# Notebook: a minibinder against a MerR family transcriptional regulator

## The target

The target is a MerR family transcriptional regulator from Actinomycetes; the chain used here may be one domain of it. MerR proteins are bacterial regulators that bind DNA. The binder is a minibinder of 87 residues.

Target sequence: MAVASELTGVNPPMLRAYEAKGLITPHRTAGGTRRYSADDIADVNRISDLLDEGLNLAGVEAVLDLEEQNRALRAENDRLRKGPQTRDQDGDSDGDSDGD

Starting binder: SREEDVEELEDIIAALAYYIPVTDPYMQEALRAWEVAYYLAEALRRALRALRKLLKKNKYFKEKAKKDPEARRAKRAFKRLYKKVVQ

This is the structural model for those sequences.
Amino acid sequence: MAVASELTGVNPPMLRAYEAKGLITPHRTAGGTRRYSADDIADVNRISDLLDEGLNLAGVEAVLDLEEQNRALRAENDRLRKGPQTRDQDGDSDGDSDGD
Amino acid sequence: SREEDVEELEDIIAALAYYIPVTDPYMQEALRAWEVAYYLAEALRRALRALRKLLKKNKYFKEKAKKDPEARRAKRAFKRLYKKVVQ
């Protein structure tokens, strides 16, 4: 992974603030170097966009939490509308997190 | 050392960003100065002076520092570093 500050334009102090609040959790190499995934970069860009609107990071944290709650509620609503038969994805698609 | 002081400044900016919008002009000035502070001792002082102006005028942060232990720690860390580097 490239240096996230170069890819996102976000200053390292800000990236540290995001990590400290758990808004991103980059992986670490054995040498301690941070590795940012494509999902991490997308998260950094979203956070940066919200900060650029004038929020402080506390506000960003609240927005992201509300967005997650909304997503969870929408997913539950979808399950209720579609009924129990959508549960068959529990059947044995198991071990197929085989992206390993 | 200057390297240690720049790292402490980075930690202080990170802590302040929770409370103070990144769009604040003094925050922006501090971030730009921080970028070159490893190379230029005057940049370290410039960043700290910008943060001093920010903390003197920001009413929201002043109120948070009265009640929020993390804000209070950031304020104390800033005062220590400012005194060491600028004064």

Structures and outcomes alike are computed, not measured: each change in binding is a structure prediction model's own rating of that variant's interface.

## The site

The binder sits on a mixed surface. Target Pro12, Pro13, Met14 and Ala17 offer a mostly greasy helical face, with Leu51, Leu57 and Ala58 adding more nonpolar surface. Around them lie charged residues, Arg16, Lys21, Asp52 and Glu61, and a loop of Gly54, Leu55 and Asn56.

In the starting model, the binder's helix 1 supplies Glu10 and Asp11, both salt-bridged to target Arg16, along with Ile13, Ala14, Ala17 and Tyr18. The loop after it, residues 20 to 23, lies near target Leu51 to Asn56. Helix 2 brings Leu31 and Trp34 to the target prolines and Glu35 to Asn11, while Glu70 on helix 5 pairs with Lys21.

## Y18W/V22Y/T23P

Tyr18, on helix 1, packs against target Lys21, Leu57 and Ala58 and hydrogen-bonds to Glu61. In the loop, Val22 touches Met14 and Leu51, and Thr23 touches Asp52. The three replacements are Trp, Tyr and Pro.

Predicted binding is weaker, so the starting design remains the parent sequence. Trp18 adds packing on Glu61 but loses the hydrogen bond to it. Tyr22 gains a backbone pairing with target Leu55 yet no longer reaches Met14, and Pro23 only grazes Leu51. With three changes at once, the contacts do not show which one costs the most.

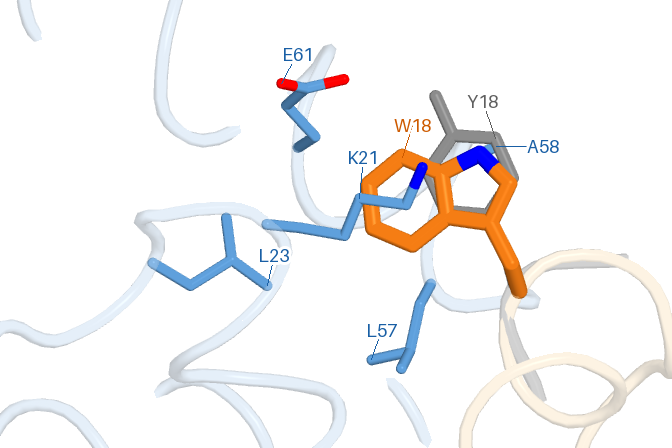
Close-up of Y18W, with the old side chain in gray, the new one in orange and target residues Lys21, Leu23, Leu57, Ala58 and Glu61 in blue. Dashes in these pictures mark polar contacts in a single prediction; only those that persist from model to model count as bonds in the text.

## Y18F/I20L/W34S

This variant starts again from the original design. Phe replaces Tyr18, removing its hydroxyl; Leu replaces Ile20, a loop residue that just grazes target Asn56; and Ser replaces Trp34, which lies across Pro12 and Pro13 from helix 2.

The modelled interaction gets weaker, and the parent sequence is unchanged. Phe18 still packs on Lys21, Leu57 and Ala58, but the bond to Glu61 is gone. Leu20 behaves much as Ile20 did. Ser34 touches nothing on the target, probably because it is too small to replace the broad surface of Trp.

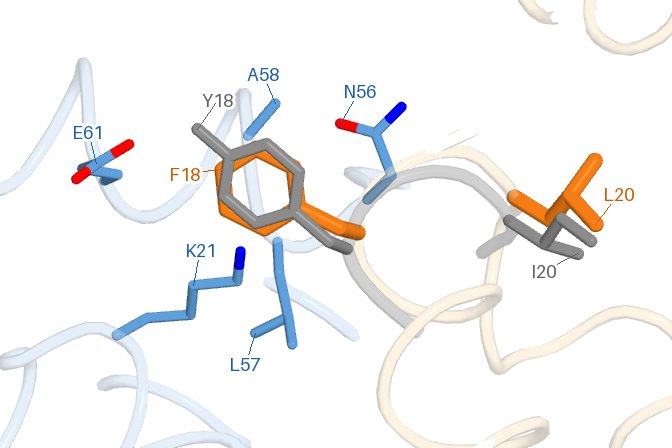
Close-up of Y18F and I20L, with target residues Lys21, Asn56, Leu57, Ala58 and Glu61.

## Y18W/V22Y/N58D

Here Trp at 18 and Tyr at 22 return, Thr23 stays as it was, and Asp replaces Asn58, a loop residue with no contact to the target.

Predicted binding is stronger, and all three replacements pass into the parent sequence. Trp18 packs on target Lys21, Leu57, Ala58 and Glu61, and its backbone bonds to Asn56. Tyr22 covers Met14 and Leu51 while its backbone pairs with Leu55. Asp58 still touches nothing. The larger aromatic surfaces probably help, but they were also present in the weaker Y18W/V22Y/T23P variant, so their benefit seems to depend on what accompanies them.

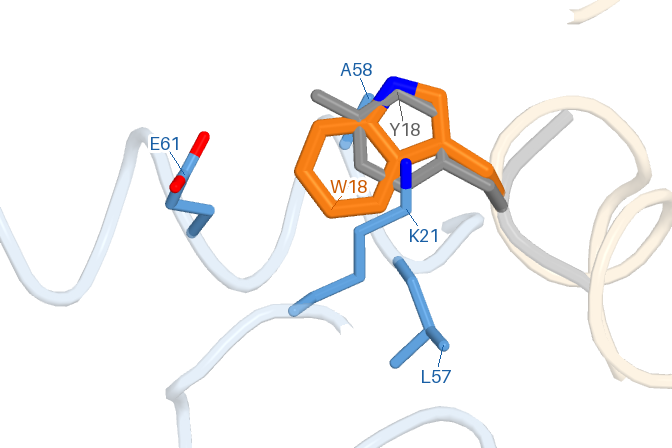
Close-up of Y18W, with target residues Lys21, Leu57, Ala58 and Glu61.

## A14S/T23P

Ala14 sits on helix 1 against target Ala17. Thr23, in the loop, now touches both Asp52 and Gly54. Ser and Pro replace them.

The modelled interaction gets much weaker, and the parent sequence stands. The model no longer places this variant reliably on the target, so there are no new contacts to interpret. Nor does the pair reveal whether Ser14, Pro23 or their combination is responsible.

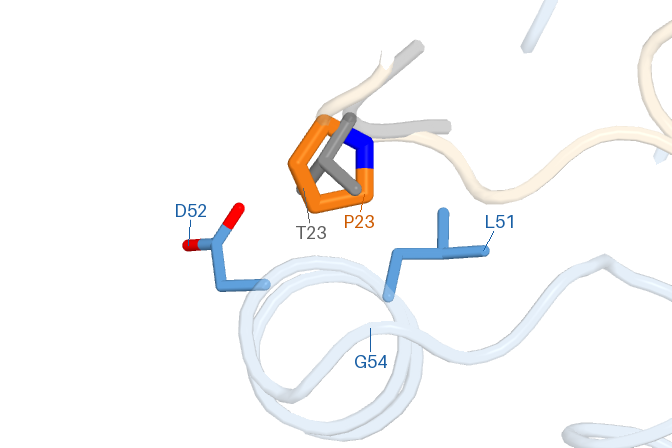
Close-up of T23P, with target residues Leu51, Asp52 and Gly54.

## E10Y/Y22F/W34F

Glu10 packs on target Pro13 and Arg16 and forms a salt bridge with Arg16. Tyr22 covers Met14 and Leu51, and Trp34 covers Pro12 and Pro13. The replacements are Tyr, Phe and Phe, so all three positions end up aromatic.

Predicted binding is much weaker; nothing is carried forward. Tyr10 finds new contacts with Asn11, Pro13 and Met14, including a hydrogen bond to Asn11, but as a neutral residue it cannot keep the salt bridge, a likely part of the loss. Phe22 holds its packing while the backbone pairing with Leu55 disappears. Phe34 no longer reaches the prolines.

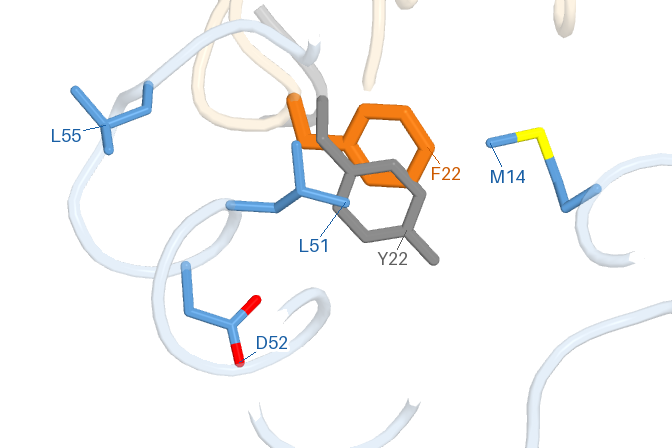
Close-up of Y22F, with target residues Met14, Leu51, Asp52 and Leu55.

## P21E/E70M

Pro21 lies in the loop, lightly brushing target Gly54, Leu55 and Asn56. Glu70, on helix 5, forms a salt bridge with Lys21. Glu replaces the first and Met the second.

The outcome is a much weaker modelled interaction, and the parent sequence does not change. No dependable placement emerges, so the new contacts are unknown. Uncharged Met70 cannot pair with Lys21 as Glu does, which may contribute; the effect of Glu21 cannot be separated from it.

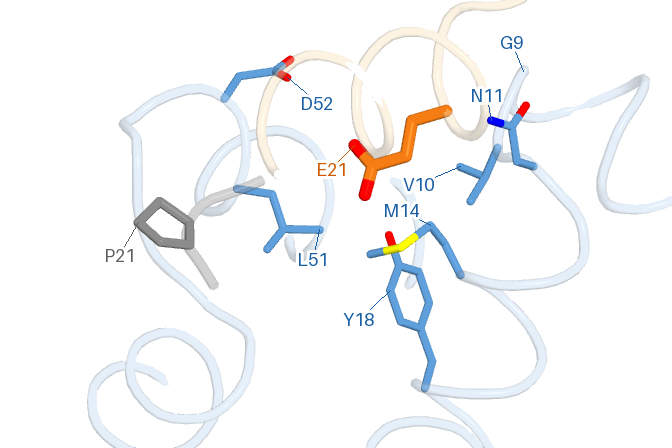
Close-up of P21E, laid onto the earlier design's pose, with target residues Gly9, Val10, Asn11, Met14, Tyr18, Leu51 and Asp52.

## E10K/A17L/P21M/Y22V

Four positions change together. Glu10 becomes Lys, opposite target Arg16. Ala17, which packs on Met14 and Leu57 from helix 1 and pairs with Leu57 through its backbone, becomes Leu. In the loop, Pro21 becomes Met and Tyr22 becomes Val.

The model predicts much weaker binding, and the parent sequence is kept. The binder's position is too uncertain to read contacts from. One plausible factor is Lys10, which would set a positive charge near positive Arg16, though none of the four changes is isolated.

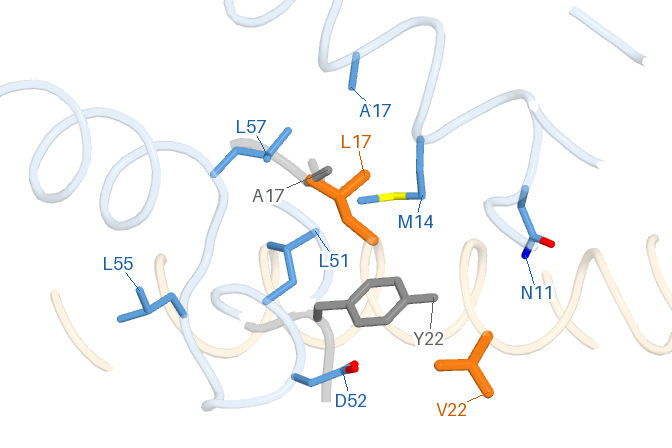
Close-up of Y22V and A17L, laid onto the earlier design's pose, with target residues Asn11, Met14, Ala17, Leu51, Asp52, Leu55 and Leu57.

## W18Y/P21T/Y22K

Trp18 returns to the original Tyr, giving up some aromatic surface over target Lys21, Leu57, Ala58 and Glu61. Thr replaces Pro21 at the edge of the loop, and Lys replaces Tyr22 over Met14 and Leu51.

The modelled interaction gets much weaker, leaving the parent sequence in place. Again the model does not settle on a trustworthy arrangement. A charged Lys probably suits the nonpolar surface of Met14 and Leu51 less well than Tyr, but the other two changes may matter as well.

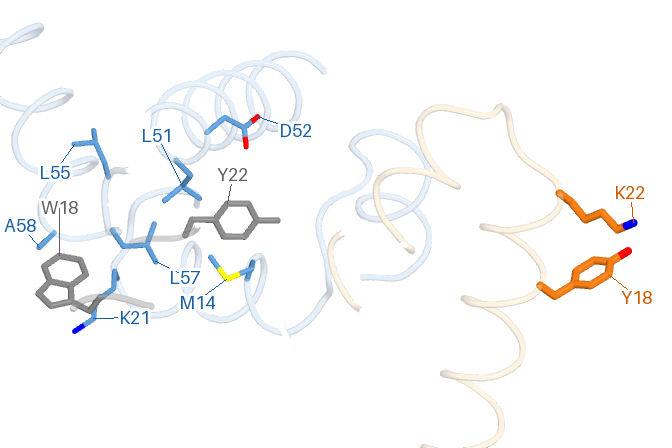
Close-up of W18Y and Y22K, laid onto the earlier design's pose, with target residues Met14, Lys21, Leu51, Asp52, Leu55, Leu57 and Ala58.

## A17E/E70K

Binder Ala17 is a small residue resting on target Met14 and Leu57; Glu replaces it. At position 70, Lys replaces the Glu that pairs with target Lys21.

Predicted binding is much weaker, and neither replacement is kept. The complex is not modelled with enough certainty to list contacts. Glu17 is both larger and charged, a likely poor match for Met14 and Leu57, although the charge reversal at 70 is equally untested on its own.

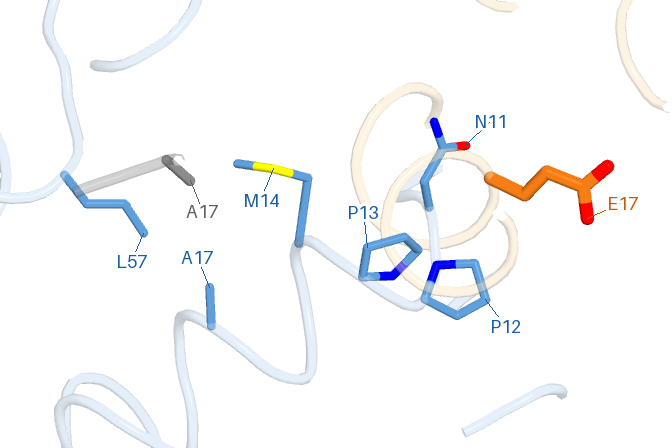
Close-up of A17E, laid onto the earlier design's pose, with target residues Asn11, Pro12, Pro13, Met14, Ala17 and Leu57.

## A17V/W18S/Y19G/E35P

Three neighbours on helix 1 change: Ala17 to Val, Trp18 to Ser, and Tyr19, whose backbone bonds to target Asn56, to Gly. On helix 2, Pro replaces Glu35, which hydrogen-bonds to Asn11.

The result is a much weaker modelled interaction, with no change to the parent sequence. The predicted placement cannot be relied on. Ser18 has far too little surface to stand in for Trp18, a likely contributor, but with four changes the loss cannot be apportioned.

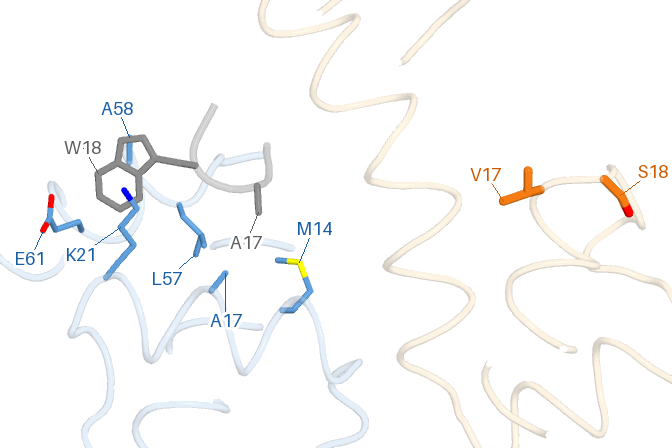
Close-up of W18S and A17V, laid onto the earlier design's pose, with target residues Met14, Ala17, Lys21, Leu57, Ala58 and Glu61.

## I13L/M27F

Ile13, on helix 1, packs on target Pro13. Met27, on helix 2, has no contact with the target. Leu and Phe replace them.

Predicted binding is stronger, and both replacements join the parent sequence. Leu13 keeps the packing on Pro13, while Phe27 now packs on Met14. That added aromatic contact is the most visible gain and probably helps, though Leu13 changes at the same time.

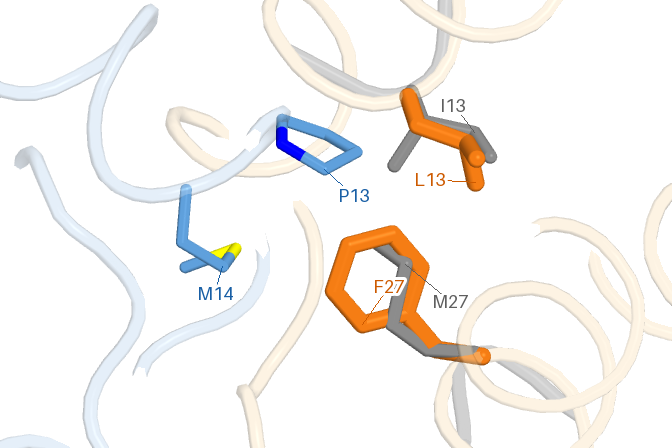
Close-up of I13L and M27F, with target residues Pro13 and Met14.

## L13I/W18Y/Y22V

Leu13 goes back to Ile. Trp18, which now also touches target Leu23, goes back to Tyr, and Tyr22 goes back to Val. Phe27 stays.

The modelled interaction gets weaker, so the parent sequence holds. Ile13 still packs on Pro13. Tyr18 regains its hydrogen bond to Glu61 but loses packing on Leu23 and Glu61, and Val22 loses the backbone pairing with Leu55. Phe27 also loses its contact with Met14. The smaller side chains at 18 and 22 probably cover the target less fully.

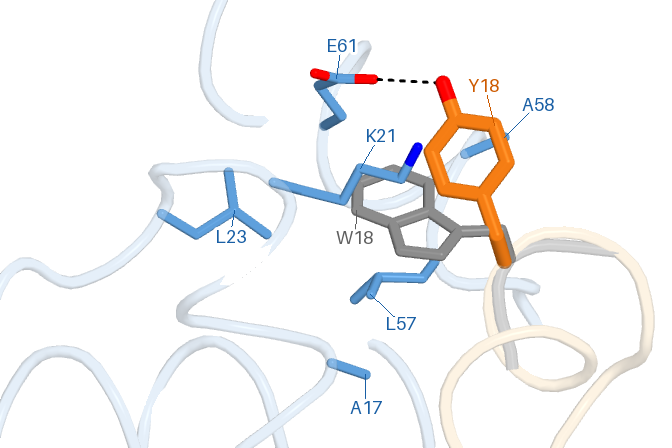
Close-up of W18Y, with target residues Ala17, Lys21, Leu23, Leu57, Ala58 and Glu61.

## D11Y/L13I/F27V/Y60T

Asp11 forms a salt bridge with target Arg16 from helix 1; Tyr replaces it. Leu13 becomes Ile, Phe27 becomes Val, and Tyr60, a helix 4 residue at the fringe near Asn56, becomes Thr.

Predicted binding is much weaker, and the parent sequence is retained. Tyr11 only skims Arg16, Ile13 keeps Pro13, and both Val27 and Thr60 lose touch with the target. Loss of the negative charge beside Arg16 is a probable factor, alongside the lost contact at 27.

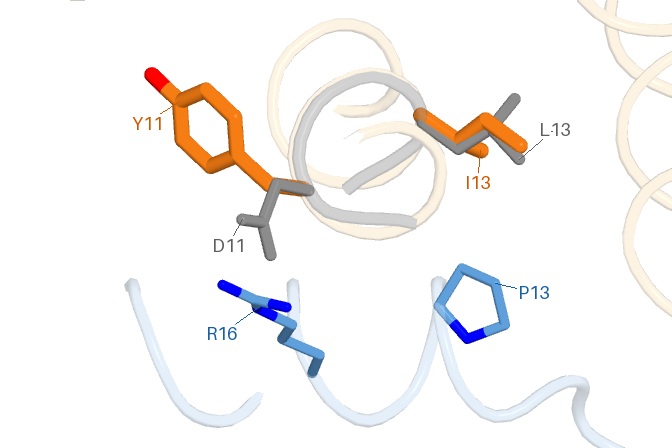
Close-up of L13I and D11Y, with target residues Pro13 and Arg16.

## E8A/A14S/T23P/A41P

Ser14 and Pro23 come back as a pair, now in a parent sequence that has Leu13 and Phe27. Ala14 packs on target Arg16 and Ala17, and Thr23 on Asp52 and Gly54. Two further replacements, Glu8 to Ala and Ala41 to Pro, fall where the binder does not touch the target.

Predicted binding is stronger, and all four replacements are carried forward. The side chain of Ser14 hydrogen-bonds to the backbone of target Pro13 and Ala17, a plausible benefit of its small polar group. Pro23 keeps Gly54 but gives up Asp52. The contacts do not explain why this pair fares so differently from before; the changed background or the two distant replacements could be involved.

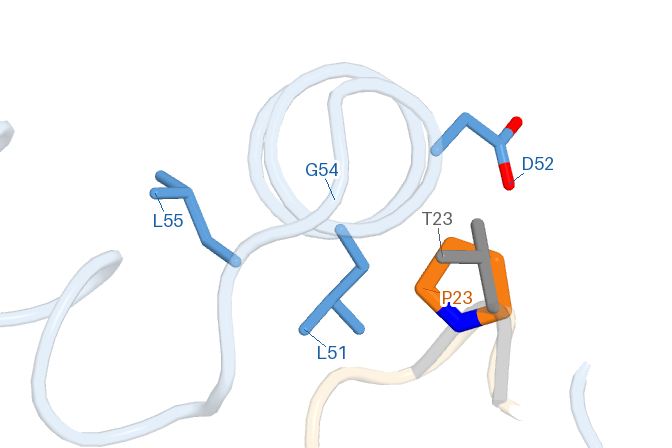
Close-up of T23P, with target residues Leu51, Asp52, Gly54 and Leu55.

## D11N/Y22A/E35R/E70M

Asn replaces Asp11 at target Arg16, and Met replaces Glu70 at Lys21. Ala takes the place of Tyr22 over Met14 and Leu51, and Arg that of Glu35, the partner of Asn11.

The modelled interaction gets much weaker, and the parent sequence remains. Several contacts survive in altered form: Asn11 hydrogen-bonds to Arg16, Arg35 to Asn11, and Met70 packs on Lys21. Ala22 keeps Leu51 and the backbone pairing but loses Met14. Trp18 even gains contacts with Ala17 and Leu23. The likely cost is electrostatic, since neither Asn11 nor Met70 can form a salt bridge, though Ala22 may add to it.

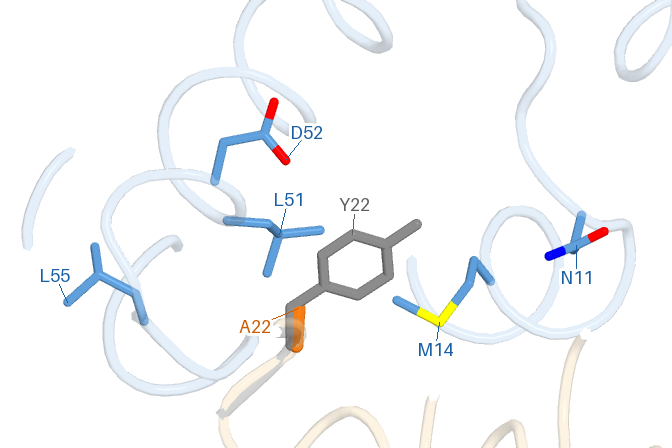
Close-up of Y22A, with target residues Asn11, Met14, Leu51, Asp52 and Leu55.

## A17T/I20S

Binder Ala17 again lies against target Met14 and Leu57, and Thr replaces it. Ile20, skirting Leu55 and Asn56 from the loop, becomes Ser.

Predicted binding is much weaker; the parent sequence is untouched. The model loses its firm placement of the binder. Thr17 is bulkier than Ala and may fit poorly in a close contact, but Ser20 is not ruled out as a cause.

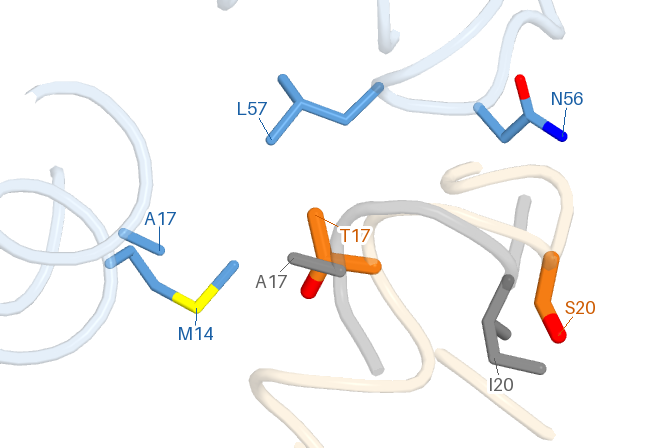
Close-up of A17T and I20S, with target residues Met14, Ala17, Asn56 and Leu57.

## W18Y/Y22V

Only the two aromatic positions change. Tyr replaces Trp18 over target Lys21, Leu57, Ala58 and Glu61, and Val replaces Tyr22 over Met14 and Leu51.

The modelled interaction gets much weaker, and the parent sequence keeps both aromatics. Tyr18 forms a hydrogen bond to Glu61 but loses the packing there and the backbone bond to Asn56. Val22 keeps only Leu51, losing Met14 and the pairing with Leu55. Reduced aromatic surface is the probable reason, shared between the two positions.

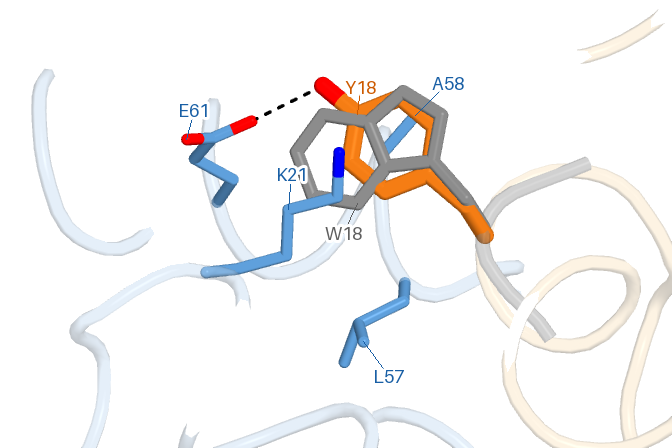
Close-up of W18Y, with target residues Lys21, Leu57, Ala58 and Glu61.

## L13V/Y22A/P23M/W34N

Leu13, on target Pro13, becomes Val. Tyr22 becomes Ala, and Pro23, beside Gly54, becomes Met. On helix 2, Asn replaces Trp34 over Pro12 and Pro13.

Predicted binding is much weaker, and none of the four is adopted. No reliable arrangement is left to inspect. Small, polar Asn34 probably cannot cover the prolines as Trp does, but the other three changes blur the picture.

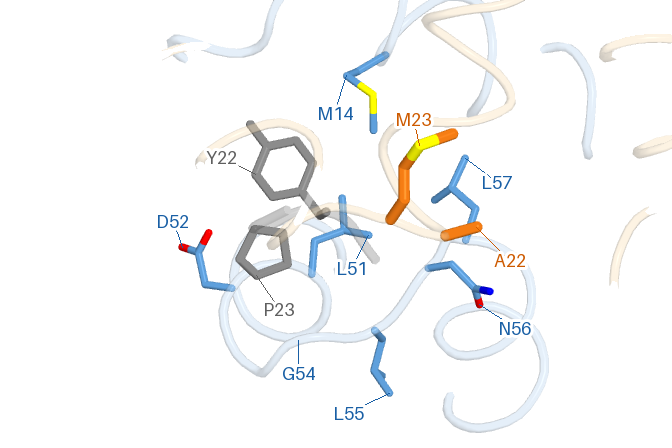
Close-up of Y22A and P23M, laid onto the earlier design's pose, with target residues Met14, Leu51, Asp52, Gly54, Leu55, Asn56 and Leu57.

## The final design

The best design overall is the E8A/A14S/T23P/A41P variant, which also carries Y18W/V22Y/N58D and I13L/M27F. Its predicted binding is much stronger than that of the starting design, and its modelled interface is confident.

Final binder: SREEDVEALEDILSALAWYIPYPDPYFQEALRAWEVAYYLPEALRRALRALRKLLKKDKYFKEKAKKDPEARRAKRAFKRLYKKVVQ

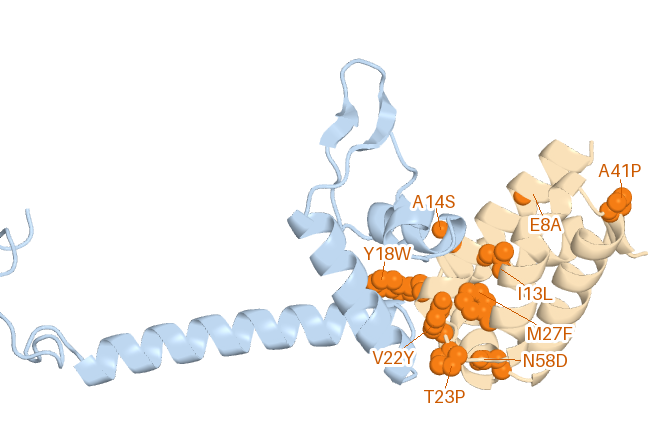
The whole final complex, with the target in pale blue, the binder in pale orange and the side chains that differ from the start as orange spheres.

## What this target wants from a binder

The predictions favor broad aromatic side chains over the target's nonpolar surface. Trp18 covers Lys21, Leu57, Ala58 and Glu61; Tyr22 covers Met14 and Leu51; Phe27 adds to Met14; and Trp34 lies on Pro12 and Pro13. Reverting 18 and 22 together weakens the modelled interaction, and every variant that replaces Trp34 does worse, even with Phe, though always in company with other changes.

They also favor negative charge facing the target's basic residues: Glu10 and Asp11 toward Arg16, and Glu70 toward Lys21. Neutral or positive replacements there appear only in much weaker variants, although none is tested alone.

Position 17 seems to call for a small residue. Leu, Glu, Val and Thr are all larger than Ala, and all appear in variants with much weaker predicted binding. Position 13 suits a nonpolar side chain on target Pro13; Leu is in the best design, but its edge over Ile is not isolated. Leu31 adds nonpolar contact nearby, and Glu35 hydrogen-bonds to Asn11; Leu31 is never varied.

Ser14 and Pro23 carry a caution: together they accompany a large loss in one background and a gain in another, so neither is a rule on its own. What to avoid, on these predictions, is shrinking the aromatics, adding bulk at 17, and removing the acids that face Arg16 and Lys21.